Designing a minibinder against antibiotic biosynthesis monooxygenase

A negatively charged glutamate stands beside a patch of nonpolar side chains on the target, an antibiotic biosynthesis monooxygenase from Actinomycetes. The 81-residue binder is modelled against this site. None of these designs has been made or tested; structures and outcomes alike are computed.

Target sequence: MSGEVRVLVHHHAEEPEEIRRAYHEVSSALAGVPGMLGNELLESVAGRPGFVVLSRWRDLRSFLAWEQGAEHRRSTAPLRPYQDRDLPVPYAIYQVSAAY

Starting binder: SILKRMAKRFKELIEEAEKDPNAKVPFSDLADAAVVYLSLRDYMTEEQLKQFKEYGFKDSKLFELFQLLYDVYQKYEKENQ

Predicted complex (target, then binder):
Amino acid sequence: MSGEVRVLVHHHAEEPEEIRRAYHEVSSALAGVPGMLGNELLESVAGRPGFVVLSRWRDLRSFLAWEQGAEHRRSTAPLRPYQDRDLPVPYAIYQVSAAY
Amino acid sequence: SILKRMAKRFKELIEEAEKDPNAKVPFSDLADAAVVYLSLRDYMTEEQLKQFKEYGFKDSKLFELFQLLYDVYQKYEKENQ
Repeated sequence: MSGEVRVLVHHHAEEPEEIRRAYHEVSSALAGVPGMLGNELLESVAGRPGFVVLSRWRDLRSFLAWEQGAEHRRSTAPLRPYQDRDLPVPYAIYQVSAAY
Repeated sequence: SILKRMAKRFKELIEEAEKDPNAKVPFSDLADAAVVYLSLRDYMTEEQLKQFKEYGFKDSKLFELFQLLYDVYQKYEKENQ
């Protein structure tokens, strides 16, 4: 668990089903990505409306290698229009400091 | 802005490295570098994208990485003032 990285990307759409559909399309294509431990779609139930795609990574380098790959750009295209550009920055990156 | 604060920190890190080549970079600064890259990649030239990939967050290239991202932010700020 130590050293693992969590990447959160905020998304918003007038029609939330568009994000759910895009997420399933993108995530069904992610099998076997080196260093990816899994991912989730989180829907806001209080506060700011929208979604977070939370991905879990062995380390920061694994995430960046995937993000910089040619296949990443093409395979995540269905979700990219829904990134929440009303936020100053729609990305957050955390390192796991403790887990139980 | 949050990107301005991060870019200012990169300049500080470069200055620290000029004075102490063995200075260590905390994870939070590496994560900030990744966030600036994700936020501003559309303002990067093909050459800058290749440089970012080559530096790859390797310890030996971190300050080149910070300089690259600082330069990208400066271009972004000028174009969006």

The binder's second helix supplies much of the starting interface. Its F27, A31, V35 and L38 meet a surface that includes target L60, F63, Y91 and I93, while its Y37 and R41 reach that glutamate, E67. The first helix touches target V89, and the third helix and following loop meet target R61, L64 and Q68. Every substitution is in the binder, and each variant is compared with its parent, the best design so far.

1. With F27D+K53L, is binding tightened or loosened? Loosened, by prediction. Binder F27 lies against target V5, L60, Y94 and Q95, whereas aspartate keeps only L60. In the third helix, leucine gives up most of K53's contact with target Q68, and the binder shifts. A charge probably suits the surface around position 27 poorly, though either substitution could contribute.

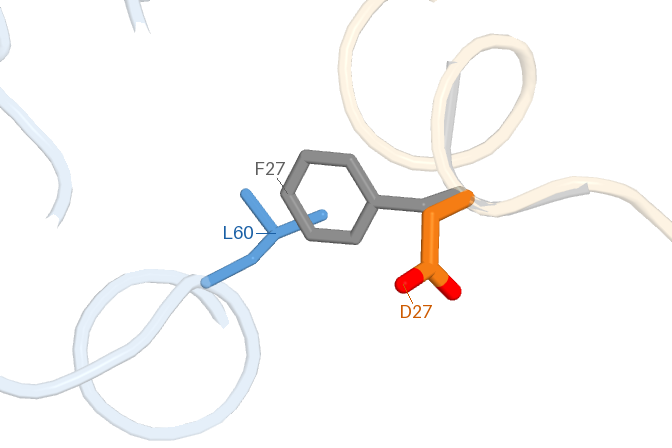
F27D near target L60, with the old binder laid onto the new pose, the old side chain gray, the new one orange and the target residue blue. Each close-up shows one of several predicted models, with close polar atoms joined by dashes; the description keeps to bonds found in a majority of the models.

2. Should A31L be avoided? Yes, predicted binding drops. Binder A31 rests on target I93. Leucine reaches target L60 and Q95 instead, and binder F27 loses its contact with target Y94. The larger side chain seems not to fit where alanine sits.

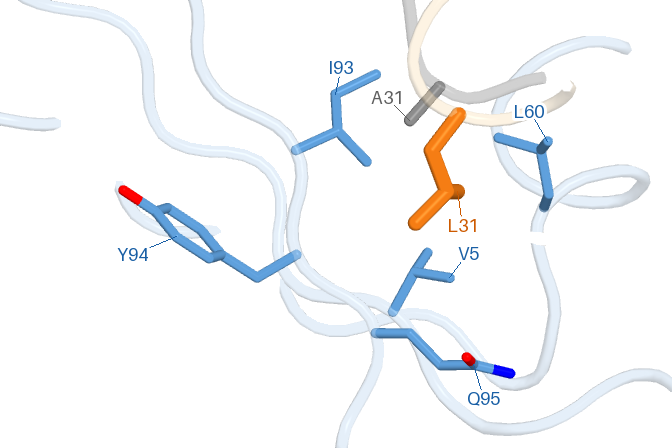
A31L with target V5, L60, I93, Y94 and Q95.

3. Does the F27H+G56E variant bind more tightly than the parent? No, modelled binding is weaker. Histidine hydrogen-bonds to target Q95 but loses V5, L60 and Y94. In the binder's loop, glutamate loses the backbone hydrogen bond that G56 makes with target R61. The new polar contact apparently cannot repay these losses.

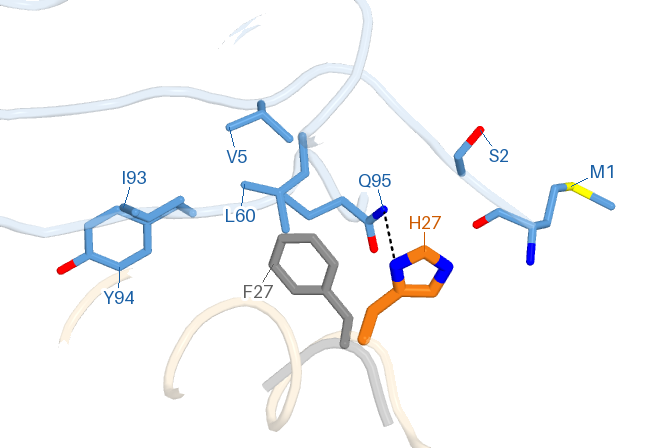
F27H with target V5, L60, Y94 and Q95.

4. Is L3F+F27L beneficial, detrimental or neutral? Detrimental, as computed. Phenylalanine at binder position 3 still touches target V89, but leucine at 27 reaches only target L60. The binder shifts, and its Y37 and R41 lose their polar bonds to target E67. Being nonpolar may not be enough at position 27.

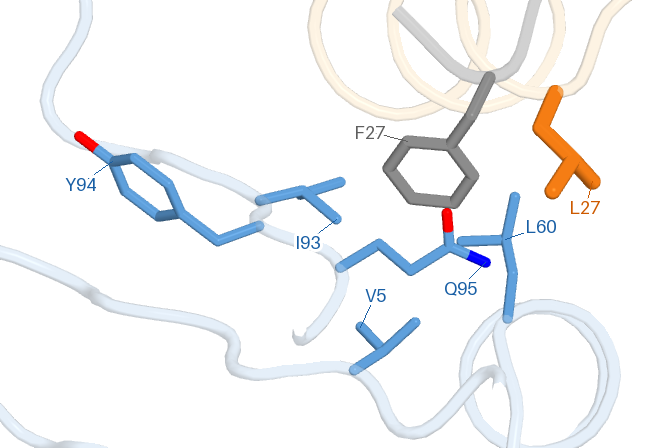
F27L with target V5, L60, I93, Y94 and Q95.

5. Would I2E+Y37L make the binder better? Probably not; the prediction is worse. Glutamate only grazes target V89, where binder I2 makes a nonpolar contact. Leucine stays against target E67 but has no hydroxyl to keep the tyrosine's hydrogen bond. Either loss may matter, despite new contacts elsewhere.

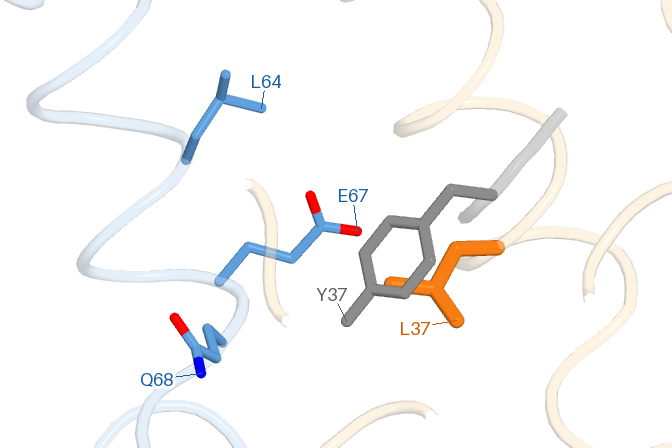
Y37L with target L64, E67 and Q68.

6. With A31D+S39H, is binding tightened or loosened? Greatly loosened, by prediction. In the parent, A31 sits on target I93 and S39 just brushes target V89 and Y91. The variant cannot be placed reliably, so its contacts are unknown. A charge pressed against I93 is a plausible cause, as is the histidine's bulk.

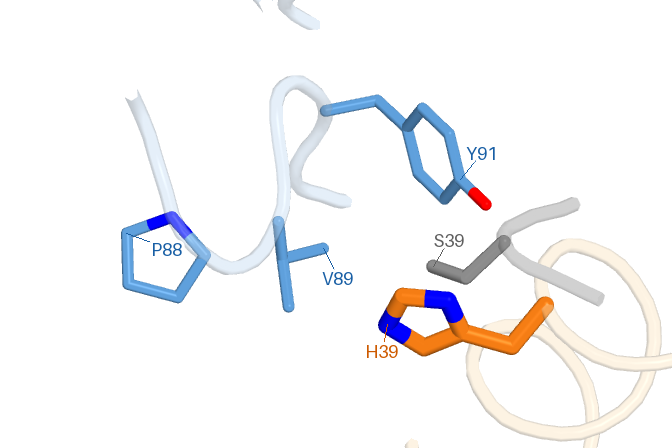
S39H with target P88, V89 and Y91.

7. Should I2K+K53L be avoided? Yes, binding is expected to drop. Binder position 2 largely lets go of target V89, as position 53 does of target Q68. Binder Y37 also loses its hydrogen bond to target E67. Both charged replacements for I2 make little contact with the valine, although neither is tried alone.

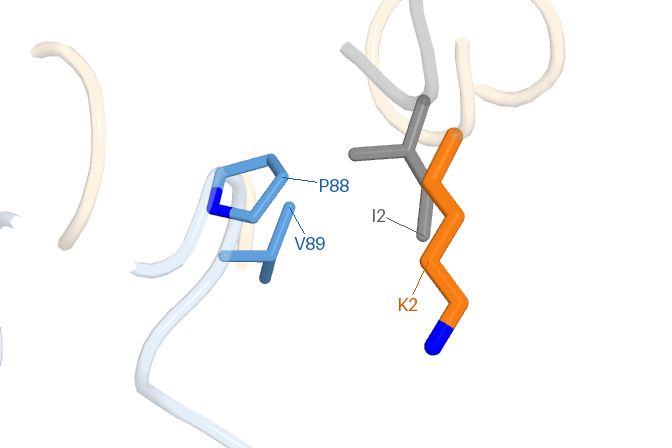
I2K with target P88 and V89.

8. Does the F27V variant bind more tightly than the parent? No, predicted binding is far weaker. No dependable arrangement of the complex emerges from this single substitution. Valine is short and branches next to the backbone, so it probably cannot span target V5, L60, Y94 and Q95 as phenylalanine does.

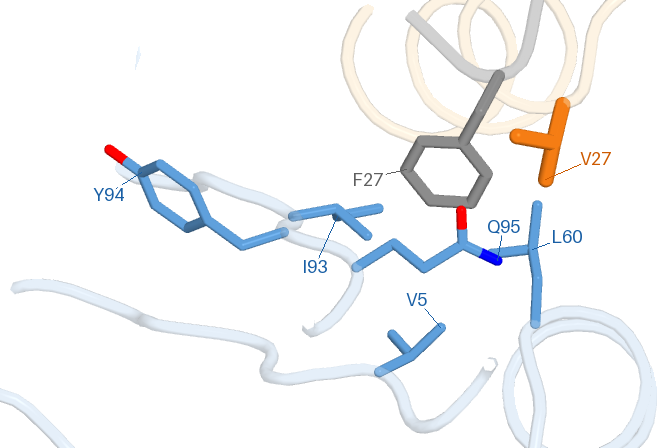
F27V with target V5, L60, I93, Y94 and Q95.

9. Is L38N beneficial, detrimental or neutral? Strongly detrimental, as computed. Binder L38 nestles against target F63, E67 and Y91, and with asparagine the binder's position becomes uncertain. A small polar amide is presumably a poor partner for the two aromatic rings.

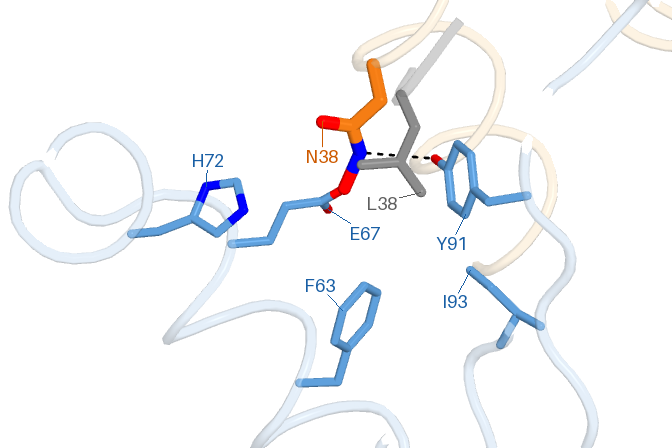
L38N with target F63, E67, H72, Y91 and I93.

10. Would F27M+Y37K make the binder better? Probably, yes; predicted binding improves, and this variant becomes the parent. Methionine keeps target L60 and Q95 while giving up V5 and Y94. Lysine replaces the tyrosine's hydrogen bond to target E67 with a salt bridge, as binder R41 loses its own. Binder A31 gains target L60 and binder F57 gains target Q68, though binder L38 loses target F63. The new charge pairing and methionine's flexible reach may both help, but their effects cannot be separated.

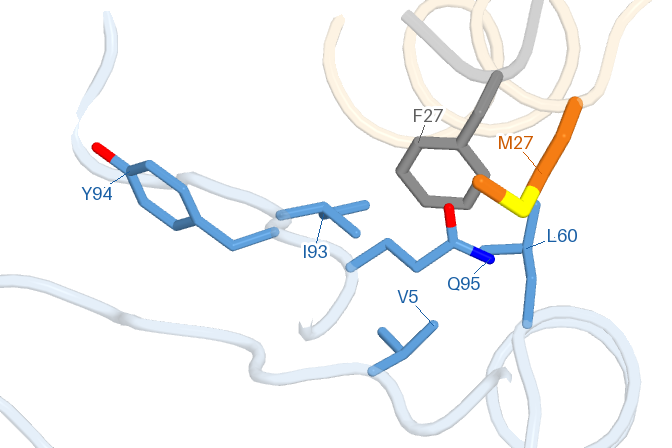
F27M with target V5, L60, I93, Y94 and Q95.

11. With L3M+L38I, is binding tightened or loosened? Loosened a great deal, by prediction. The parent's L3 touches target V89, and its L38 lies against target E67 and Y91. The variant has no trustworthy placement. Isoleucine's branch near the backbone may fit badly at 38, but L3M could share the blame.

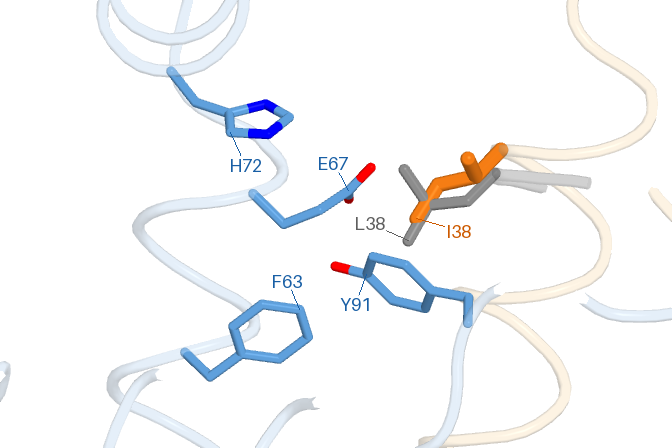
L38I with target F63, E67, H72 and Y91.

12. Should R41I+F57K be avoided? Yes, predicted binding drops sharply. Binder R41 touches target R73 despite their like charges, while binder F57 covers target L64 and Q68. The new contacts cannot be read with confidence. Any relief from repulsion may be outweighed by replacing the loop's aromatic ring with a charge near target R61.

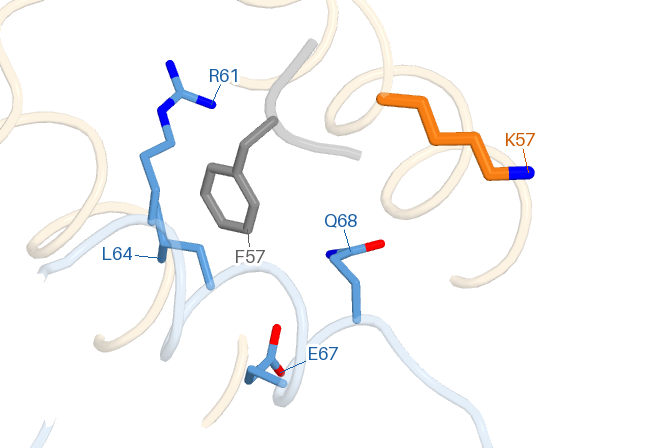
F57K with target R61, L64, E67 and Q68, the variant laid onto the parent's pose.

13. Does the A31S+A34V variant bind more tightly than the parent? No, modelled binding is much weaker. Binder A31 contacts target L60 and I93, and binder A34 skims target F63, L64 and I93. No reliable complex results. Serine may bring unwelcome polarity to this surface, or valine may crowd it.

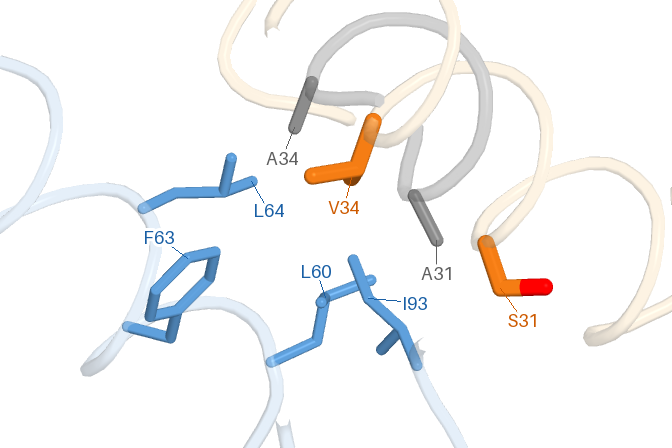
A31S+A34V with target L60, F63, L64 and I93.

14. Is L30I+K53Y beneficial, detrimental or neutral? Highly detrimental, as computed. The parent's L30, in the second helix, leans on target L64, while its K53 only brushes target Q68 and A70. The variant's placement is uncertain, and the contacts do not explain so large a loss.

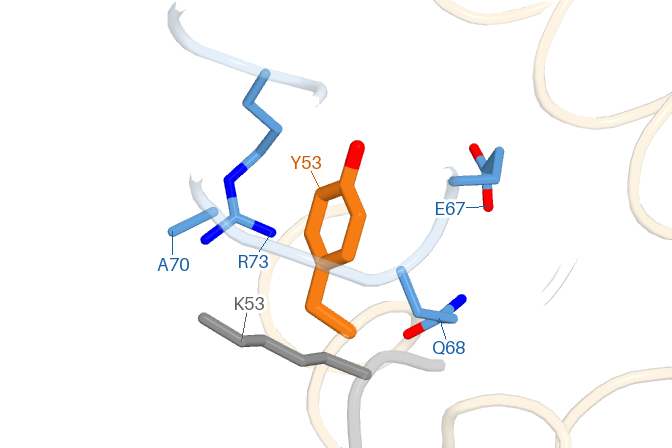
K53Y with target E67, Q68, A70 and R73.

15. Would V35I make the binder better? Probably, yes; the prediction improves, and V35I joins F27M+Y37K in the parent. Valine and isoleucine both rest on target I93, and no new partner appears. The gain belongs to this substitution alone, perhaps because the extra carbon fills the space against I93 more completely.

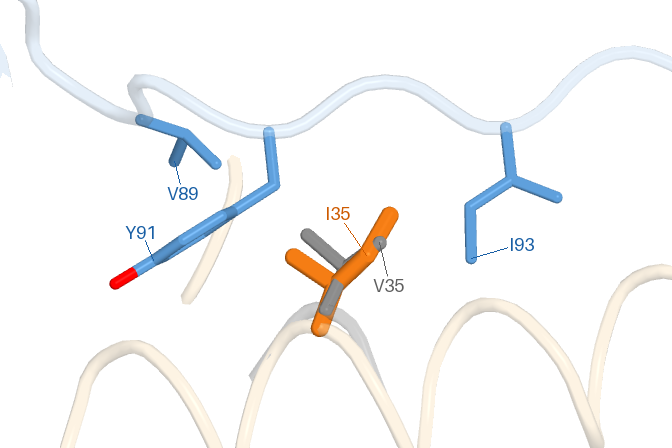
V35I with target V89, Y91 and I93.

16. With L3D+S39M, is binding tightened or loosened? Loosened, by prediction. Methionine settles against target V89, P90 and Y91, where serine makes little contact. However, aspartate finds no steady partner, so binder position 3 loses target V89, as does binder I2. Binder F57 also loses target Q68. These losses may mask any benefit from the methionine.

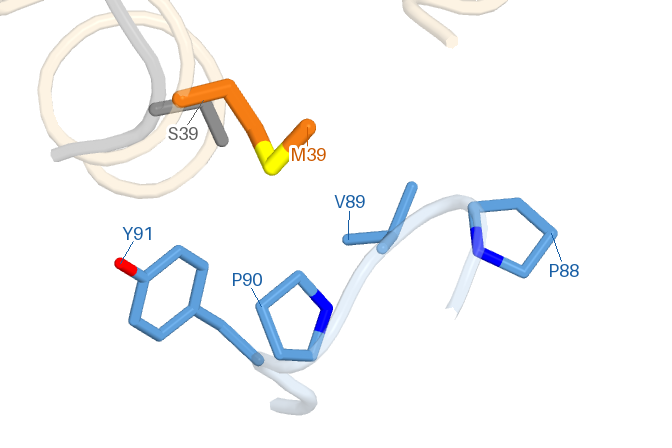
S39M with target P88, V89, P90 and Y91.

17. Should A31R be avoided? Yes, binding is expected to fall steeply. Alanine fits against target L60 and I93, whereas arginine leaves the binder without a convincing bound position. A long, charged side chain probably finds neither room nor a partner here, consistent with the other substitutions at 31.

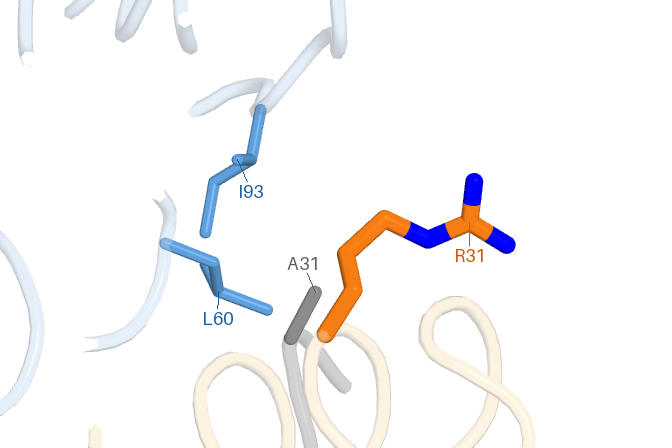
A31R with target L60 and I93.

18. Does the L38M+F57Y variant bind more tightly than the parent? Yes, it is predicted to, and both substitutions are kept. Methionine retains target E67 and Y91 and regains F63, perhaps because its unbranched chain adapts to the rings. Tyrosine preserves the phenylalanine's contacts with target L64 and Q68 and the backbone hydrogen bond to target R61. The F63 contact is the visible difference, but either substitution could supply the gain.

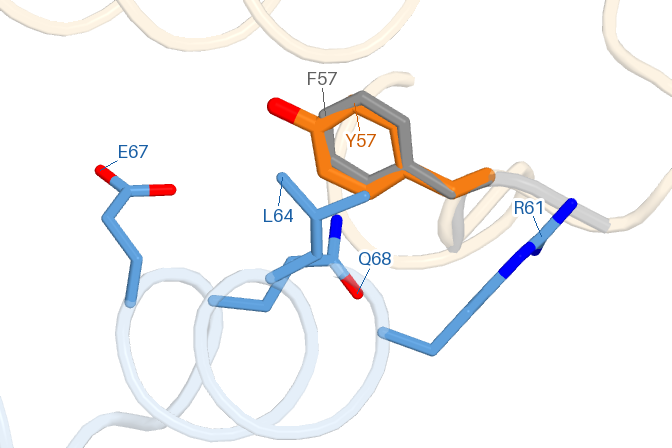
F57Y with target R61, L64, E67 and Q68.

The best design overall carries F27M+V35I+Y37K+L38M+F57Y. It is predicted to be far better than the starting binder, and its interface is modelled with confidence.

Final binder: SILKRMAKRFKELIEEAEKDPNAKVPMSDLADAAIVKMSLRDYMTEEQLKQFKEYGYKDSKLFELFQLLYDVYQKYEKENQ

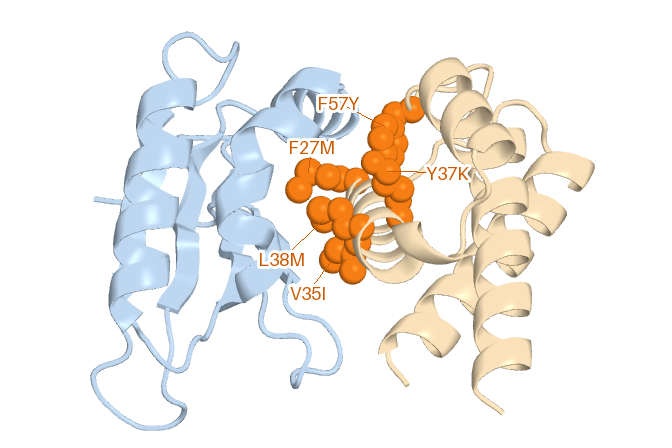
The whole final complex, with the target pale blue, the binder pale orange and the side chains that differ from the start as orange spheres.

What does this target want from a binder? The predictions favor a closely fitted nonpolar face on the second helix. Binder position 27 appears to need reach toward target L60 and Q95, which methionine or phenylalanine provides. Position 31 does best as alanine, and position 35 prefers isoleucine to valine, both against target I93. Position 38 takes methionine or leucine beside target F63 and Y91.

Around that face, the favored design pairs binder K37 with target E67 and sets an aromatic ring at position 57 against target L64 and Q68. It also keeps nonpolar I2 and L3 on target V89, F52 on target Q68, and D59 in a salt bridge with target R61. Of its substitutions, only V35I is shown to help on its own.

The predictions argue most directly against valine at binder position 27, leucine or arginine at 31, and asparagine at 38. Paired substitutions also suggest avoiding charges at positions 2, 3, 27 and 57, polar side chains at 31, and isoleucine at 38. On this surface, a side chain's length and branching appear to matter along with its nonpolar character.